Fitting a nanobody to a DUF559 domain

How does a binder grip a surface that is both greasy and charged? This site, on a DUF559 domain-containing protein from an unclassified Arthrobacter, mixes hydrophobic side chains with arginines, glutamines and the exposed backbone of a strand. Covering the nonpolar parts means taking water from their polar neighbors, which then need new partners.

Here is the target: MAVINFASDLSGSAGESISRAKMFQFGFPAPVLQQPFVLRDRRKAKVDFWFEEQRVVGEFEGKGKYLRADGGAGLSIQQRVMKEKAREDQIRAQGVGFVRWEWDEMMNRQQFIHLLRRAGLPRK

And here is the starting nanobody: DVQLVESGGGLVQAGGSLRVSCAASGRTSSINIMGWFRQAPGKEREFVAAINPYNGRTYYADSVKGRFTISRDSAKNTVYLQMNSLKPEDTAVYYCAAVSPFIFLSDLRPSDFEYWGQGTQVTVSS

Predicted structure:
């Protein structure tokens, strides 16, 4: 595994773990992890966080996601962006909300709380 | 971790009506689509009707449109299939099915569903 590939994979996994910890710390509902959604081509797309009662999908997006070749072997950066947008659109079409965040947003307490509340998540 | 139990099957004369029910138990909050399939002897299991409990959208096989109505009691995780104007060709074992992944209601197949009930026999006499 190339160093860049490994670092991006680790960073994404760590970002998901930190996001979950911060949601708990800040009083947001506990999400279901890796909830599958069936796309139009019948493939399953697993989402990072699923808030069942609010019907909101949350996903952490590492900055290196589109720079790594492993997630889009044989695909251009533009093709990977279009594919991810199509995936999100299909998930939204099933009647759910969708919120994404990156490292900087997650690490800023006020920004992360504001982002999650704007997505419809209650806070205790 | 989801269990489905059908009830309400039986013998009815052609032209009559019957209502079958499916009660879901276990981790029911994860269920996103519920529906009904049926299987006549020697035939493949075929789609009858399905409902998305969150937006209330329904979908029916052409063979039952206008005669069958799927509905739900959201508080009790129960789905009903009201079958009117029954015909002998409606004779089958009726299976309740459910799936936790979100899926589109169009083009539903048995392979899309994770959980199945035991089936309830509906027999329509001529």

All structures and outcomes here were computed, by predicting each complex and assessing its interface, and none was measured. Numbering runs sequentially along each chain, without an antibody scheme. Every mutation was in the binder, and the starting design served as the first running best.

Mutant 1. We begin in CDR3 with D112Q. The binder's Asp112 formed a salt bridge with the target's Arg42. What D112Q did to predicted binding was weaken it. The mutant had no reliable docked position. Glutamine can hydrogen bond but carries no charge, so the ion pair probably mattered.

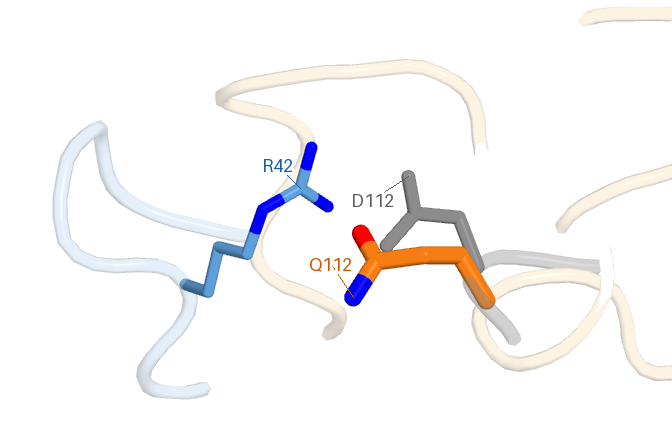
D112Q, overlaid on the earlier pose, beside the target's Arg42, with the old side chain gray, the new one orange and the target blue. Only one of the repeated predictions is pictured each time, with dashes for its possible hydrogen bonds; the text goes by what most predictions agree on, which may be fewer bonds.

Mutant 2. N32F in CDR1 came with F104S and D107N in CDR3. Asn32 grazed the target's Gln35 and Arg55, and Phe104 lay against its Leu39, Arg40, Gln90, Ala93 and Gln94. Asp107 held the target's Arg42 by a salt bridge and a backbone hydrogen bond. The combination was computed to be unfavorable for binding. Its placement was uncertain. Trading a broad ring for a small serine may have hurt, though we cannot separate the three mutations.

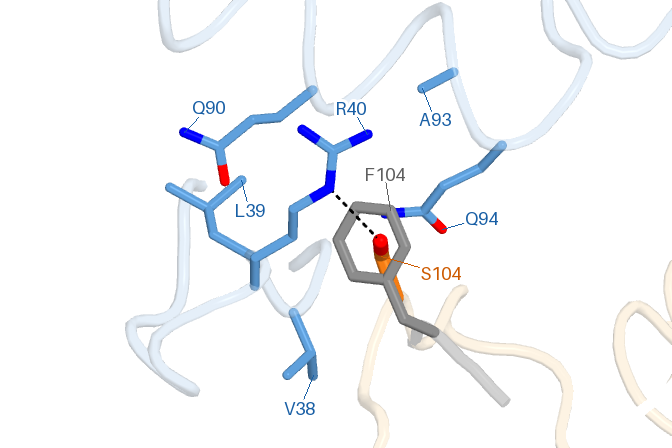
F104S with the target's Val38, Leu39, Arg40, Gln90, Ala93 and Gln94.

Mutant 3. L108D, R109I and D112E all fell in CDR3. Leu108 had no lasting contact, Arg109 rested against the target's Arg42 despite their like charges, and Asp112 paired with that same arginine. One would expect this mutant to bind more weakly than the running best. No dependable pose emerged. Glutamate kept the charge at 112, so its extra length or either companion mutation could have been responsible.

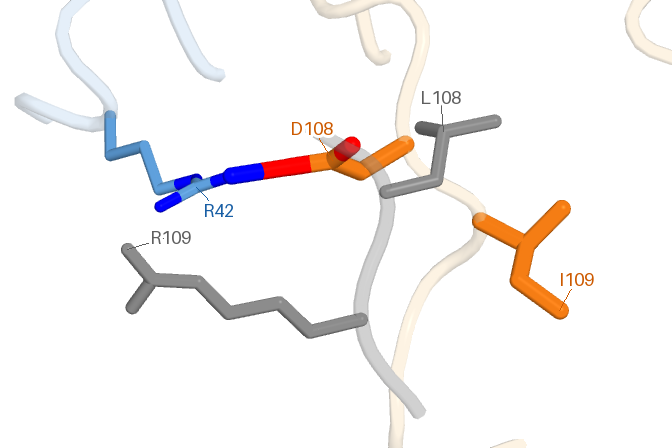
L108D and R109I near the target's Arg42.

Mutant 4. Next came F102N, F104Y and R109E, also in CDR3. Phe102 nestled among the target's Phe37, Trp50, Arg55, Gln94 and Val96 and made a backbone hydrogen bond with its Val38. Phe104 covered the patch around the target's Arg40, and Arg109 leaned on its Arg42. The mutant was predicted to lose affinity. With three contacts altered and no trustworthy pose, the cause remained open.

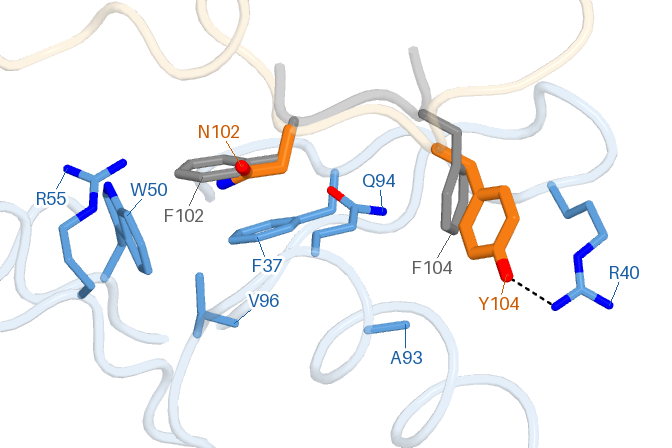
F102N and F104Y among the target's Phe37, Arg40, Trp50, Arg55, Ala93 and Gln94.

Mutant 5. V99S replaced a valine at the base of CDR3 that made no regular contact with the target. With V99S introduced, modelled binding improved, and this became the running best. Ser99 stayed clear of the target too, so contacts did not explain the gain. Perhaps the smaller side chain let the loop settle differently.

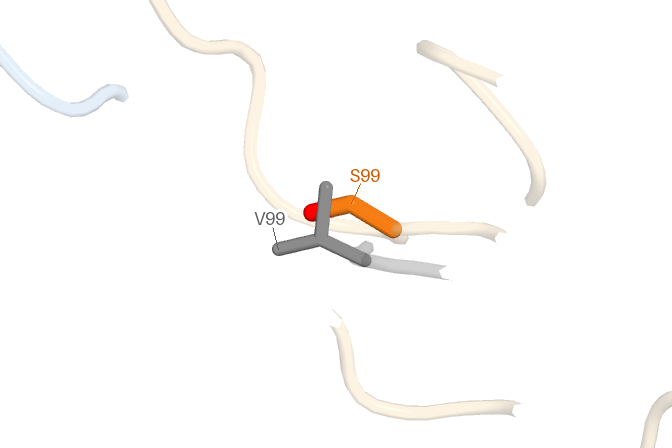
V99S, with no target residue near enough to draw.

Mutant 6. R27E, Y54I and D112I spanned all three loops. Arg27 in CDR1 had a salt bridge to the target's Glu52, Tyr54 in CDR2 packed against and hydrogen bonded to its Arg55, and Asp112 paired with its Arg42. By prediction, this binder should bind far less avidly than the running best. It could not be placed with confidence. Removing two ion pairs and a hydrogen-bonding ring together was plausibly too much.

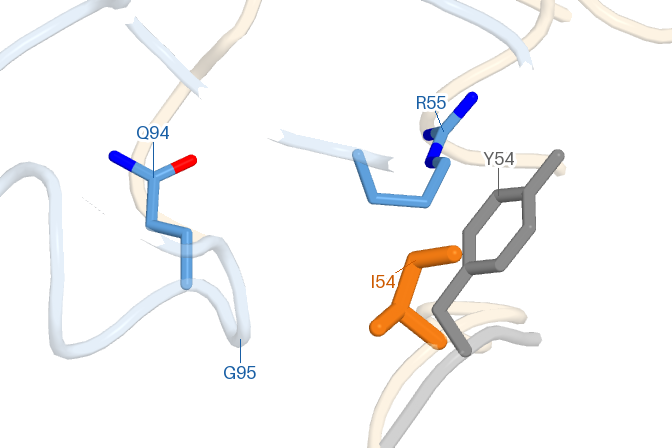
Y54I, overlaid on the earlier pose, with the target's Arg55, Gln94 and Gly95.

Mutant 7. S29E and S30D in CDR1 were joined by D107Y. Ser29 hydrogen bonded to the target's Glu52 and, through backbone, to its Arg55. Ser30 brushed that glutamate, and Asp107 had a backbone hydrogen bond to the target's Arg42. What these mutations did to computed binding was weaken it greatly. The pose was unresolved. Two new acids beside a glutamate suggested repulsion, although the bulky tyrosine may have contributed.

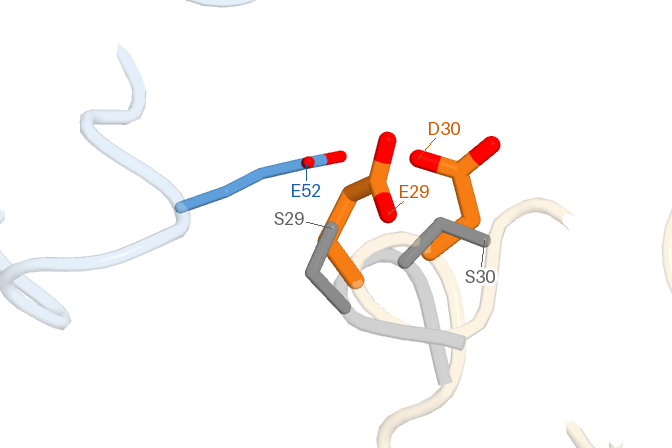
S29E and S30D, overlaid on the earlier pose, beside the target's Glu52.

Mutant 8. S100D changed a CDR3 serine linked to the target's Gln35 by a backbone hydrogen bond. The mutation was strongly unfavorable for predicted binding. No convincing complex formed in the model. An aspartate could in principle keep a backbone bond, so the likelier trouble was a charge that was costly to bury or that distorted the loop.

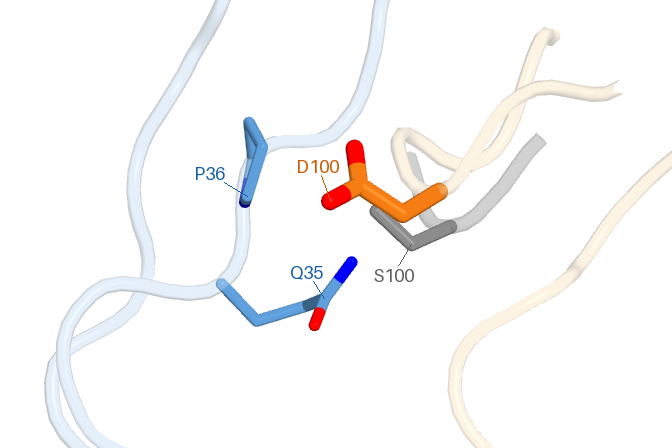
S100D beside the target's Gln35 and Pro36.

Mutant 9. F104Y was paired with S106T in CDR3. Phe104 rested on the target's Leu39, Arg40, Gln90 and Ala93, while Ser106 only skimmed its Arg42. One would expect this mutant to bind more tightly than the running best, which it replaced. Tyr104 packed against the target's Arg40 and Gln90, hydrogen bonded to that arginine, and made a backbone bond with its Val38. Thr106 had no persistent contact. A ring with a polar tip plausibly suited this partly polar patch, but the threonine may have helped, and the same tyrosine had not rescued mutant 4.

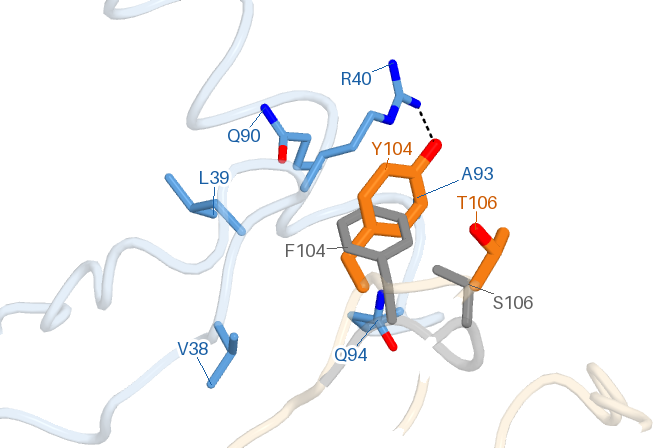
F104Y and S106T with the target's Val38, Leu39, Arg40, Gln90, Ala93 and Gln94.

Mutant 10. F102Q and Y104D replaced two CDR3 rings. Phe102 sat against the target's Phe37, Trp50, Gln94 and Val96, pairing backbones with its Pro36 and Val38. Tyr104 engaged its Val38, Arg40 and Gln90. The mutant was predicted to lose a great deal of affinity. Its docking was ambiguous. Losing both rings probably removed much packing, which an acid near the target's Arg40 did not make up.

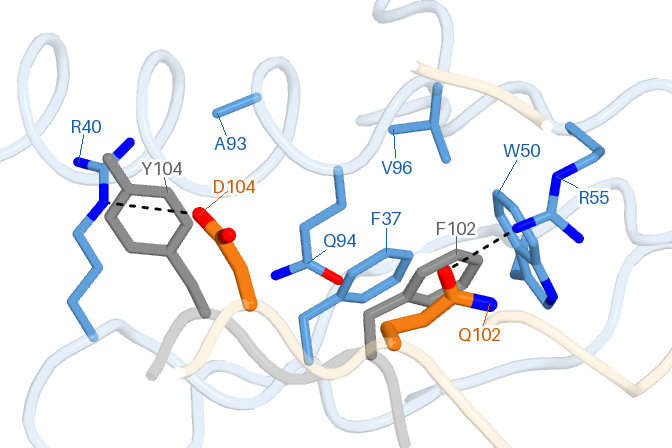
F102Q and Y104D among the target's Phe37, Arg40, Trp50, Arg55, Ala93 and Gln94.

Mutant 11. Y104N alone changed the tyrosine that bonded to the target's Val38 and Arg40 and lay against its Gln90. With Y104N introduced, modelled binding weakened sharply. Asn104 kept only some packing on the target's Arg40. Backbone bonds from the binder's Ser100 to the target's Gln35, and from Phe102 to its Pro36, vanished as well. The ring thus seemed to steady the neighboring loop along the strand.

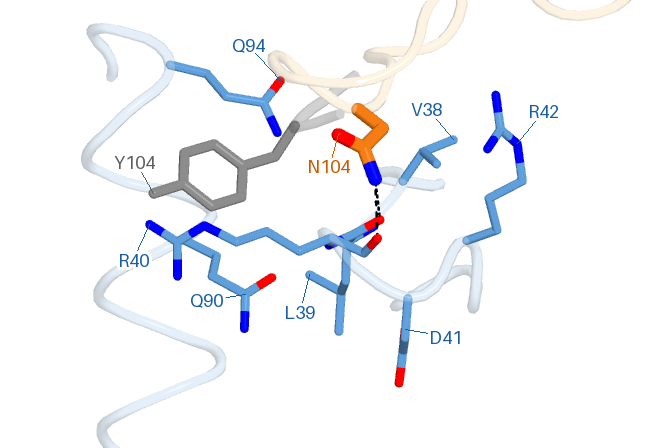
Y104N with the target's Val38, Leu39, Arg40, Arg42, Gln90 and Gln94.

Mutant 12. S30H in CDR1 came with N52H and N55H in CDR2. Ser30 scarcely reached the target's Glu52. Asn52 hydrogen bonded to the backbone of the target's Gln94, and Asn55 lightly touched its Ala93, Gln94 and Gly95. In the model, this binder should bind much less avidly than the running best. It lacked a credible pose. Histidines may have been too bulky so close to the target's backbone, though none was tested alone.

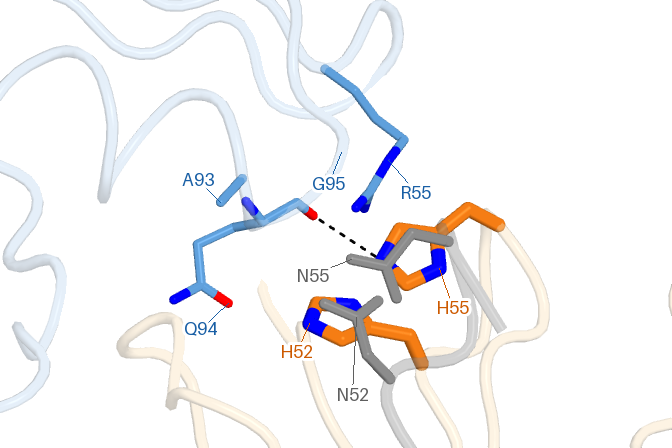
N52H and N55H near the target's Arg55, Ala93, Gln94 and Gly95.

Mutant 13. I103G removed a CDR3 side chain that packed against the target's Val38. What I103G did to predicted binding was weaken it severely. The binder found no well-defined position. Glycine offers no hydrophobic cover and makes a chain more flexible, and either could have loosened this stretch.

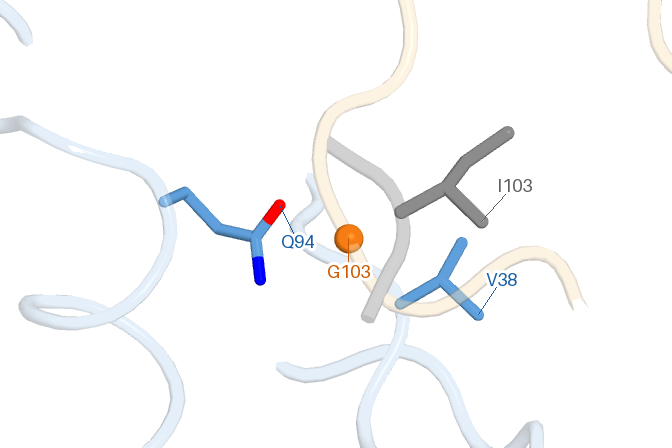
I103G with the target's Val38 and Gln94.

Mutant 14. F102N was combined with R109E. Phe102 occupied the hydrophobic patch around the target's Phe37 and Trp50, and Arg109 lay against its Arg42. The pair was computed to be highly unfavorable for binding. Asn102 kept both backbone bonds and the contact with the target's Phe37, and gained a hydrogen bond to its Gln35, but no longer packed on Trp50, Gln94 or Val96. Glu109 hardly met the target's Arg42. Either loss of packing might have mattered.

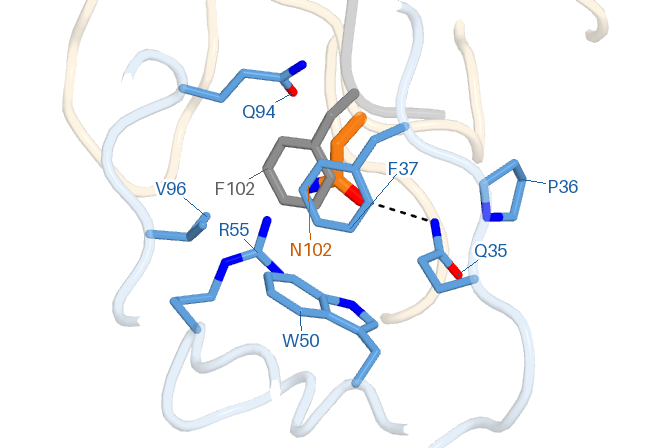
F102N with the target's Gln35, Pro36, Phe37, Trp50, Arg55, Gln94 and Val96.

Mutant 15. D107A and R109E changed two residues at the target's Arg42, where Asp107 made a backbone hydrogen bond and Arg109 packed. One would expect this mutant to bind more weakly than the running best. Ala107 made only glancing contact, and Glu109 made none that lasted. Notice that the opposite charge produced no salt bridge. Arginines can stack despite their charges, and that packing may have been worth keeping.

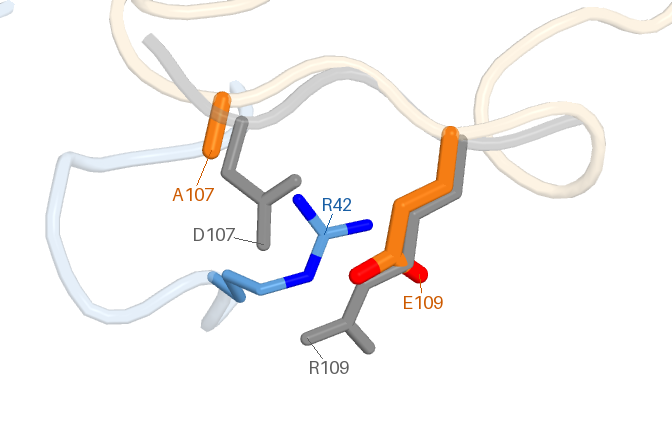
D107A and R109E near the target's Arg42.

Mutant 16. P101I, F102N and D107A came together in CDR3. Pro101 rested on the target's Pro36, Phe102 on the patch around its Phe37, and Asp107 bonded through backbone to its Arg42. The mutant was predicted to gain a great deal of affinity, and became the running best. Ile101 packed against the target's Val38. Asn102 hydrogen bonded to its Gln35, touched its Phe37 and kept the backbone bond to Val38, while Ala107 just brushed its Arg42. The binder's Asn55 gained contact with the target's Gly95, whereas Arg27 and Ser29 released its Glu52, and Ser100 its Gln35. The binder had apparently reseated itself. F102N and D107A had previously lost alongside R109E, so the new isoleucine, the retained Arg109 or both may have made the difference.

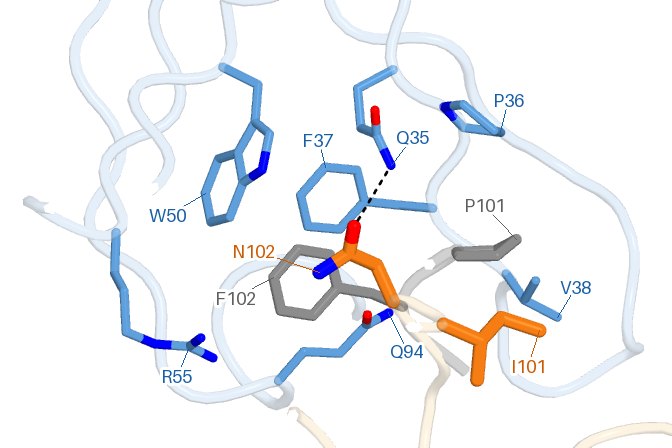
P101I and F102N with the target's Gln35, Pro36, Phe37, Val38, Trp50, Arg55 and Gln94.

Mutant 17. S30R changed the CDR1 serine at the fringe of the target's Glu52. With S30R introduced, modelled binding stayed about the same, and the running best was kept. Arg30 formed no stable contact, presumably remaining in solvent despite the nearby acid.

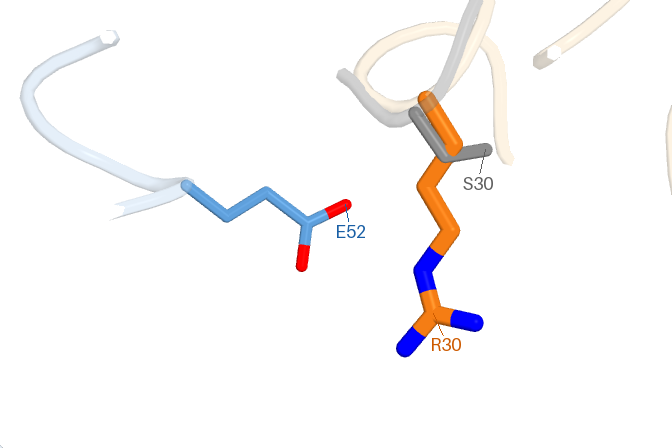
S30R near the target's Glu52.

Mutant 18. Y54P came with Y104R and D112F. Tyr54 lay against the target's Arg55. Tyr104 paired backbones with its Val38 and covered its Leu39, Arg40, Gln90 and Ala93, while Asp112 held its Arg42. By prediction, this binder should bind far less avidly than the running best. No secure pose was found. Two lost tyrosines, a lost salt bridge and a positive charge beside the target's Arg40 were all plausible causes.

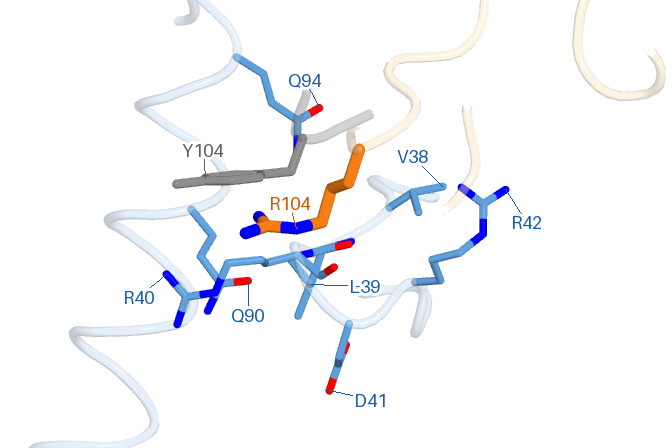
Y104R, overlaid on the earlier pose, with the target's Val38, Leu39, Arg40, Arg42, Gln90 and Gln94.

The best design overall was mutant 16, carrying V99S, P101I, F102N, F104Y, S106T and D107A. Its modelled interface was confident, and its predicted binding was far better than at the start.

Here is its sequence: DVQLVESGGGLVQAGGSLRVSCAASGRTSSINIMGWFRQAPGKEREFVAAINPYNGRTYYADSVKGRFTISRDSAKNTVYLQMNSLKPEDTAVYYCAASSINIYLTALRPSDFEYWGQGTQVTVSS

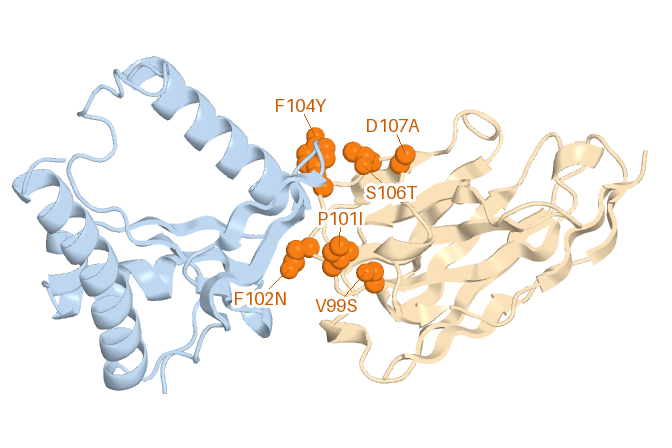
The whole final complex, with the target pale blue, the binder pale orange and side chains that differ from the start as orange spheres.

So what does this target want? The predictions favored a CDR3 laid along the target's strand, with binder positions 102 and 104 making backbone bonds to its Val38 and isoleucines at 101 and 103 covering that valine. They favored a ring at 104, with tyrosine in the best design, and an aspartate at 112 facing the target's Arg42. Position 102 depended on context: asparagine, reaching the target's Gln35, succeeded only together with Ile101 and Ala107. Away from the interface, serine was preferred to valine at 99.

Less certainly, the predictions favored keeping Arg109 against the target's Arg42, Tyr54 against its Arg55, and the compact Asn52 and Asn55 bonding to the backbone of its Gln94 and Ala93. The CDR1 bonds to the target's Glu52 appeared dispensable.

The models argued against aspartate at 100, glycine at 103, small polar residues at 104 and a neutral residue at 112. Every mutant with glutamate at 109 also fared worse, though it was never tried alone. An opposite charge nearby did not guarantee a salt bridge, and on this surface fit seemed to count at least as much as charge.